User: The target is acyl-(acyl-carrier-protein)--UDP-N-acetylglucosamine O-acyltransferase.

Target sequence: MFGDSAFAEIAYEYFSYDSEYEVMAFTVSKEFIKKDSLFGLPIVAFEEVDKMFDPSFYEMHIAITYDKINRIRIEFYKQAKEKGYKLANYISSKAFVWRNVDLGDNCFIFEDNTIQPFVKIGSNNVFWSGNHIGHHSSIGSHNFISSHVVISGFCEIGNANFIGVNATMANNLTIGNDCLIGSSVHIVKSVKDGSLIKGTPNYPVEKSTYELFRIDNL

Starting minibinder: MSLAKILLLLAGHLARKAQRRGRDLSTRIPPSEEGTAYIVDLDYDVRRYEATMRIVNDRGNEREIRFIYRDDSRDAEILRLIEEALAEVNSQ

Predicted structure:
């Protein structure tokens, strides 16, 4: 397991209890090692991991989120492949993934995802909880899809995108590469590479519920 | 981190897993690239709280050690035992 963050801890739990894999070690860059173990398993320097856990006998999973629009995960994905590791997928037993969905390597798919027929998904994607990927849509590689995202049918999603919580997309859209799509954004037109689409957050108004309903606090 | 420390952590992890499941467990650690012990077999007897570690190098030299493992309170002692076993296997 690459990583020692909160996501790496979640990935340990899911791989250990909801997969055919057994986690034997964690690995991080040598400069980031702060302790010898996590969950009683060794934390080994990534620069040396292939000498201790041979790629011919072990697979790896790169458990990194979206830092620098996925660039940190891409870097270590590439370095792990260069070391000769096969990169394991995790698919929650509580996800719906149709039998004819294509999937690359190093993907992490949380519970309550719905991935409909004829969907094609590349490598190194992270799908957090509760997304909908509509039929005949394609998703490239290195994307981070937060929770409760709705991608309609016949969409084409490129590489290395970040898609925020509760974002929605109409059908027959193309999303390029390296886009940042903010939380609760509704997309109805295709989006080119490197686009930044910010949501519009709501803020409290000055009038309180105590004033509006003439009540005291509890 | 040394190979002895890795083996200690893996033995402890196996022991805790066996205790949690209430049954004997075993695992094999396959060979490493650097000419250390090539195969390590770990067995845990949950009723006896006993770990068995068998270390075999690439020349077929082997050493078996046994230790009681309930928790991490003896880790320093067990680490020395593993270090000695690795030294013996590699010196033969």
């Amino acid at each position: 397991m690459f990583g020692d963050s909160a996501f790496a801890e979640i990935a340990y739990e899911y791989f250990s209890y909801d997969s055919e894999y057994e986690v034997m070690a964690f690995t991080v860059s040598k400069e980031f090692i702060k302790k010898d173990s996590l969950f009683g398993l060794p934390i080994v320097a990534f620069e040396e991991v292939d000498k201790m856990f041979d790629p011919s006998f072990y697979e790896m999973h790169i458990a990194i989120t979206y830092d620098k629009i996925n660039r940190i995960r891409i870097e270590f994905y590439k370095q792990a492949k260069e070391k000769g590791y096969k990169l394991a997928n995790y698919i929650s037993s509580k996800a719906f993934v149709w039998r004819n969905v294509d999937l690359g390597d190093n993907c992490f798919i949380f519970e309550d995802n719905t991935i409909q027929p004829f969907v094609k998904i590349g490598s190194n994607n992270v799908f957090w909880s509760g997304n909908h990927i509509g039929h005949h849509s394609s998703i490239g590689s290195h994307n981070f899809i937060s929770s409760h995202v709705v991608i309609s049918g016949f969409c084409e999603i490129g590489n290395a995108n970040f898609i925020g919580v509760n974002a929605t997309m109409a059908n027959n859209l193309t999303i390029g590469n390296d886009c940042l799509i903010g939380s609760s954004v509704h997309i109805v037109k295709s989006v080119k590479d490197g686009s930044l689409i910010k949501g519009t957050p709501n803020y409290p108004v000055e009038k309180s519920t105590y004033e509006l309903f003439r009540i005291d606090n509890l | 981190m040394s190979l002895a420390k890795i083996l200690l952590l893996l033995a402890g992890h196996l022991a805790r897993k066996a205790q949690r499941r209430g049954r004997d467990l075993s695992t094999r650690i396959p060979p490493s690239e650097e000419g250390t012990a090539y195969i390590v077999d770990l067995d845990y007897d949950v009723r006896r709280y006993e770990a068995t570690m068998r270390i075999v190098n690439d020349r077929g030299n082997e050493r078996e050690i046994r230790f009681i493992y309930r928790d991490d309170s003896r880790d320093a002692e067990i680490l020395r035992l593993i270090e000695e076993a690795l030294a013996e296997v590699n010196s033969q």

Advisor: All structures and effects on binding described here are computed predictions, not laboratory measurements.

User: The first round changes the binder's H to F at position 13. This helix residue hydrogen-bonds to target Y12 and rests against target L41. What happens?

Advisor: The calculation has no real preference, so the starting design remains the incumbent, the best so far. Phenylalanine keeps the L41 contact but cannot form the hydrogen bond, which suggests that histidine's bond is dispensable.

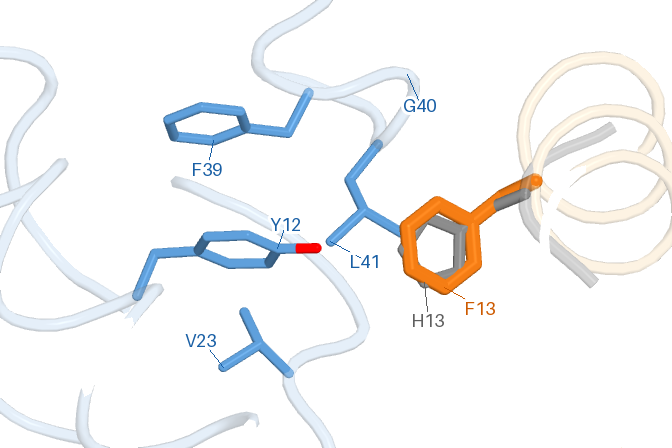
H to F at position 13 near target Y12 and L41, with the old side chain gray, the new one orange and target residues blue. The close-ups each come from a single predicted structure, whose polar contacts are dashed; some don't hold up in repeat predictions, and the text doesn't count them.

User: What about M to R at position 1, where the binder's loop methionine lies against target D36 and P42?

Advisor: It is strongly disfavored by the calculation and is dropped. The arginine cannot be placed reliably, so the reason is uncertain. Methionine's nonpolar side chain may cover P42 in a way that a charged one does not.

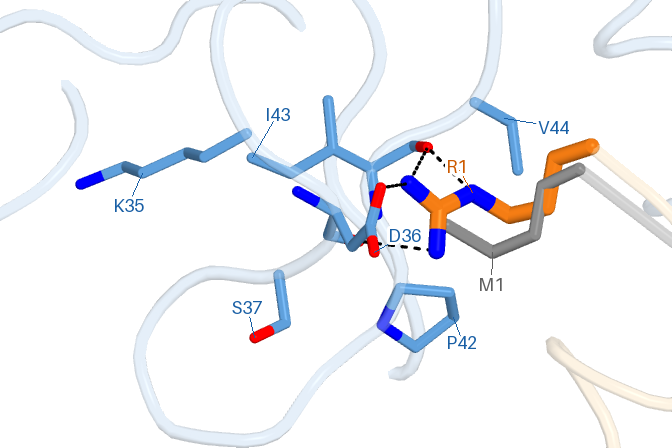
M to R at position 1, near target D36, S37 and P42.

User: Next is H to Y at position 13, again replacing the histidine that meets target Y12 and L41.

Advisor: The calculation favors it, and it becomes the incumbent. Tyrosine hydrogen-bonds to target Y12 and nestles against Y12, F39, G40 and L41. A larger ring with a polar tip may fit this patch more fully.

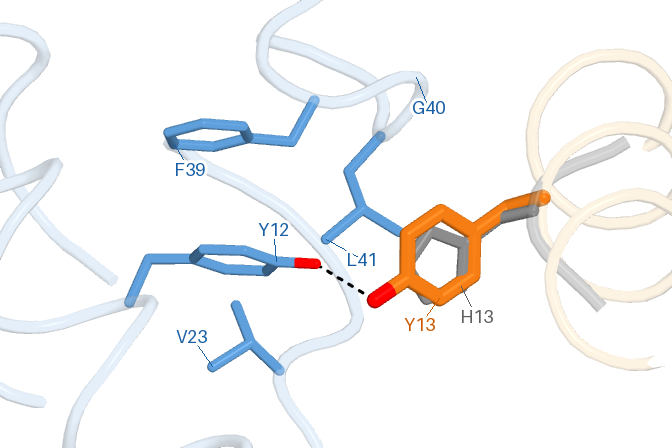
H to Y at position 13, beside target Y12, F39, G40 and L41.

User: This round pairs L to Y at position 10 with V to I at position 40. Binder L10, on the first helix, touches target M24 and P42, while binder V40, on the second strand, has no consistent target contact.

Advisor: The pair is favored by the calculation, and both changes carry forward. Y10 touches target M24, L41 and P42 and hydrogen-bonds to the M24 backbone, while I40 still makes no lasting contact. Binder S32 trades a hydrogen bond to the backbone of target K51 for a backbone-to-backbone bond with target M52. Binder L3 loses its packing against target M52, as does binder Y13 against target Y12. The new tyrosine is a plausible contributor, but this round cannot separate the changes.

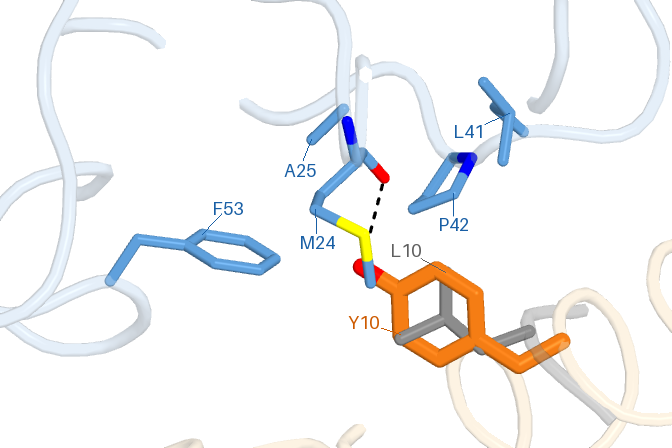
L to Y at position 10, among target M24, L41, P42 and F53.

User: How does Y to R at position 13 fare? The tyrosine currently bonds to target Y12 and leans on target L41.

Advisor: The calculation disfavors it, so tyrosine stays. Arginine keeps those contacts and adds a hydrogen bond to the backbone of target F39, but the salt bridge between binder K17 and target E22 disappears. A positive charge one helical turn from K17 may disturb that pairing, and losing the ring may also cost something.

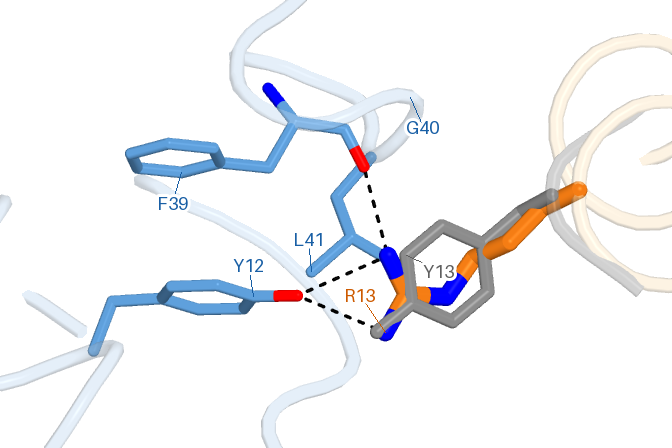
Y to R at position 13, near target Y12, F39 and L41.

User: And P to I at position 31? In the incumbent, this proline on the binder's first strand only grazes target M52 and Y58.

Advisor: This is strongly favored by the calculation and gives a new incumbent. I31 sits against target F53, and the backbone of binder P30 gains a hydrogen bond to target Y58. The branched hydrophobic side chain probably suits the aromatic ring, and removing proline's constraint may let the strand settle against the target.

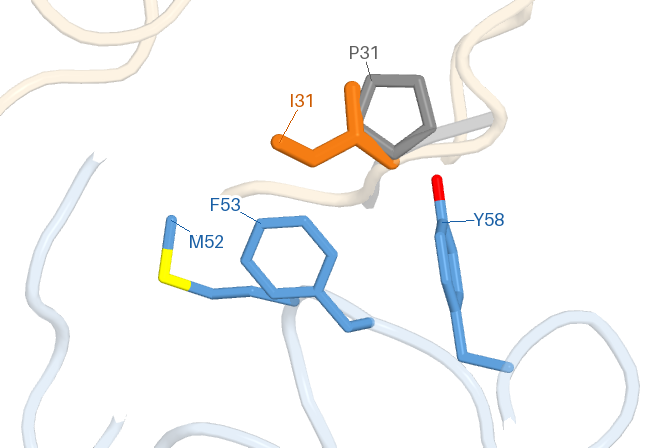
P to I at position 31, beside target M52, F53 and Y58.

User: Its neighbor is next, with P to W at position 30. That proline contacts target F57 and Y58, and its backbone bonds to Y58.

Advisor: The calculation rates the designs about equally, and P30 stays. Tryptophan has the same partners and the same backbone bond, so its extra bulk appears to add little.

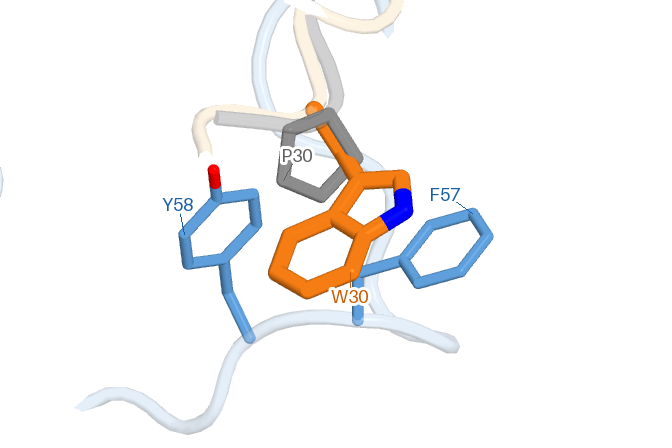
P to W at position 30, next to target F57 and Y58.

User: What comes of R to P at position 16 together with I to E at position 31? Binder R16, in the first helix, just brushes target F39 and G40, and binder I31 rests on target F53.

Advisor: The calculation strongly disfavors the pair, and neither is kept. P16 has no stable target contact. E31 still reaches F53, but binder Y10 loses the contact it has with that ring in the incumbent. Proline may distort the helix, and glutamate puts a charge against a hydrophobic surface. Either or both could be responsible.

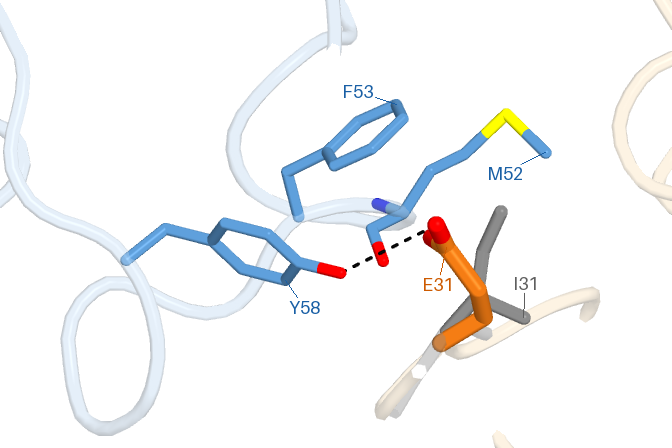
I to E at position 31, near target M52, F53 and Y58.

User: Now take R to V at position 70, a binder loop residue with no regular target contact.

Advisor: It is neither favored nor disfavored, and the incumbent stands. Valine does not engage the target either, which likely explains the indifference.

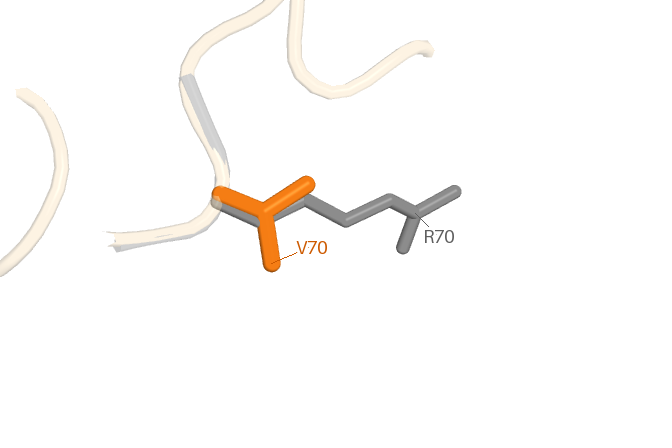
R to V at position 70, with no target residue close enough to draw.

User: Then come Y to L at position 10 and N to G at position 61. Binder Y10 bonds to the backbone of target M24 and touches M24, L41, P42 and F53. Binder N61, on the fourth strand, has no persistent target contact.

Advisor: The calculation puts this about level with the incumbent, which stays. Leucine retains only the packing against M24 and P42, and G61 does not engage the target. Binder I6 picks up target F53, which might offset some of the loss.

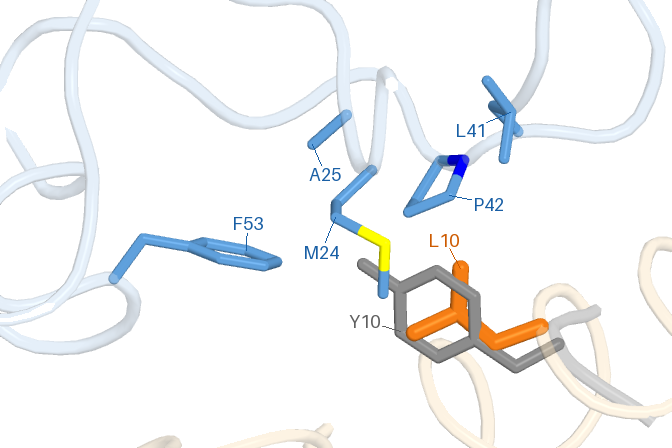
Y to L at position 10, among target M24, L41, P42 and F53.

User: What of Y to F at position 13, where tyrosine bonds to target Y12 and touches target L41?

Advisor: No clear preference emerges, so Y13 remains. Phenylalanine holds L41 without the hydrogen bond. It has now tied with both histidine and tyrosine, in different backgrounds, so tyrosine's earlier gain cannot simply be assigned to its hydroxyl.

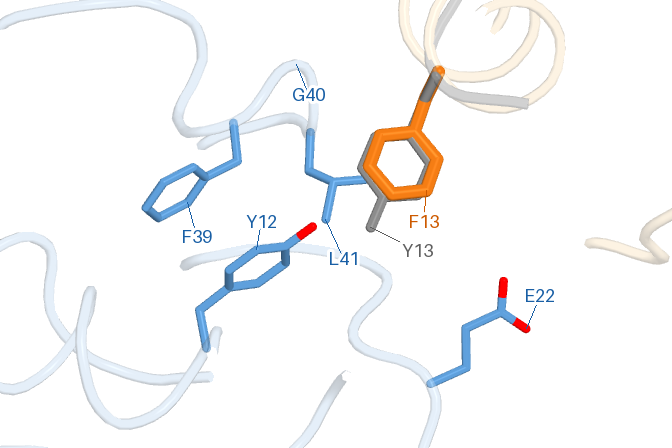
Y to F at position 13, near target Y12, F39 and L41.

User: How about K to R at position 17, the binder's helix lysine that forms a salt bridge with target E22?

Advisor: The calculation treats them much alike, and lysine is retained. Arginine makes the same bridge, suggesting that either positive side chain serves.

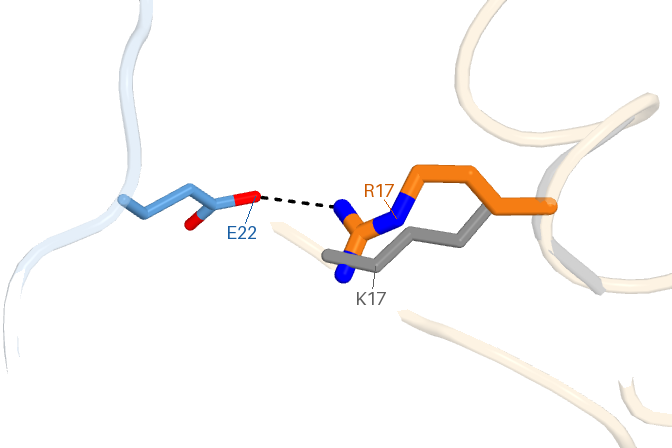
K to R at position 17, beside target E22.

User: This round combines Y to F at position 10 with T to I at position 27. Y10 has its bond to the target M24 backbone and its contacts with M24, L41, P42 and F53. Binder T27, on the first strand, only skims target E22 and M24.

Advisor: The result is essentially a tie, and neither is adopted. F10 keeps the packing but lacks the hydrogen bond, while I27 settles against M24. The bond may matter little, or the new contact may compensate.

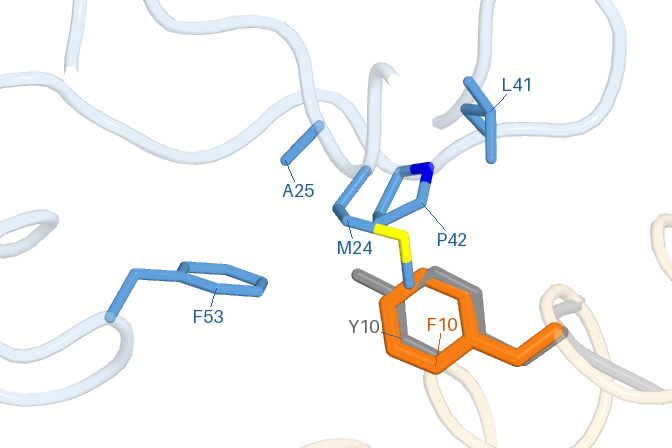
Y to F at position 10, near target M24, L41, P42 and F53.

User: What does Y to L at position 10 do alone, starting from those same tyrosine contacts?

Advisor: The calculation favors neither version, so Y10 stays. Leucine touches target M24 and P42, giving up L41, F53 and the hydrogen bond. Hydrophobic cover of M24 and P42 seems sufficient in this background, which leaves the earlier joint gain at binder positions 10 and 40 unexplained.

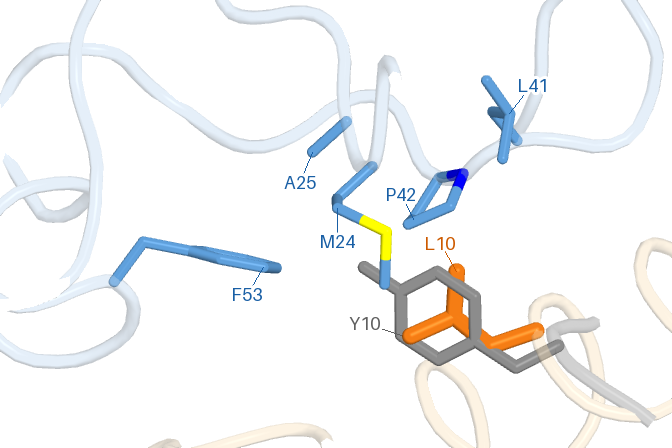
Y to L at position 10, with target M24, A25, L41, P42 and F53.

User: And L to F at position 9, where the binder's helix leucine meets target S37 and P42?

Advisor: It makes little difference to the calculation, and L9 is kept. Phenylalanine reaches target D36 as well, but a nonpolar ring probably gains little from an acidic neighbor.

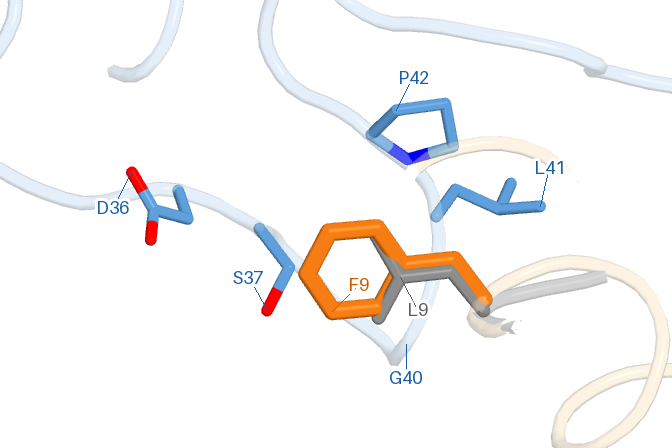
L to F at position 9, near target D36, S37 and P42.

User: What about Y to L at position 10 with A to S at position 37? Y10 still bonds to target M24 and contacts M24, L41, P42 and F53, while binder A37, on the second strand, has no sustained target contact.

Advisor: The pair is neither favored nor disfavored by the calculation, and the incumbent holds. L10 again touches target M24 and P42, and binder S37 finds no regular partner. This agrees with leucine being adequate at position 10.

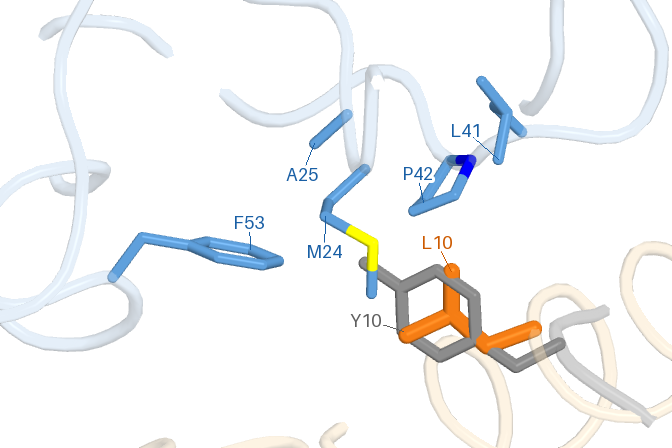
Y to L at position 10, beside target M24, L41, P42 and F53.

User: Which design is best overall?

Advisor: It is the incumbent carrying H to Y at position 13, L to Y at position 10, V to I at position 40 and P to I at position 31. The calculation strongly favors it over the start, and its interface is predicted with confidence.

Final sequence: MSLAKILLLYAGYLARKAQRRGRDLSTRIPISEEGTAYIIDLDYDVRRYEATMRIVNDRGNEREIRFIYRDDSRDAEILRLIEEALAEVNSQ

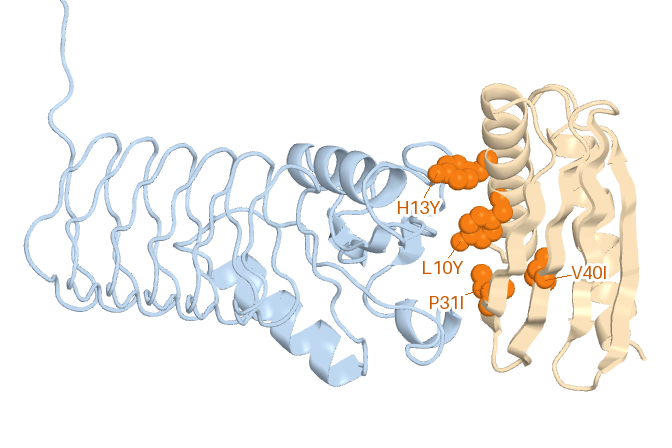
The final complex, with the target pale blue, the binder pale orange and side chains that differ from the start as orange spheres.

User: What does this target want from a binder?

Advisor: The predictions favor a largely hydrophobic face built from a helix and a strand. Binder M1, I6, L9 and Y10 gather around target P42, with leucine or phenylalanine tolerated at positions 9 and 10. Position 13 suits an aromatic ring against target L41, with tyrosine preferred to histidine, and position 17 accepts lysine or arginine opposite target E22.

Along the strand, binder I29 meets target M24, binder P30 meets target F57 and Y58, and the backbones of binder P30 and S32 bond to target Y58 and M52, respectively. The clearest predicted gain comes from isoleucine at position 31, against target F53.

The predictions argue against arginine at positions 1 and 13, and against combining a helix proline at 16 with glutamate at 31. Extra bulk at 9 or 30 brings no clear computed benefit.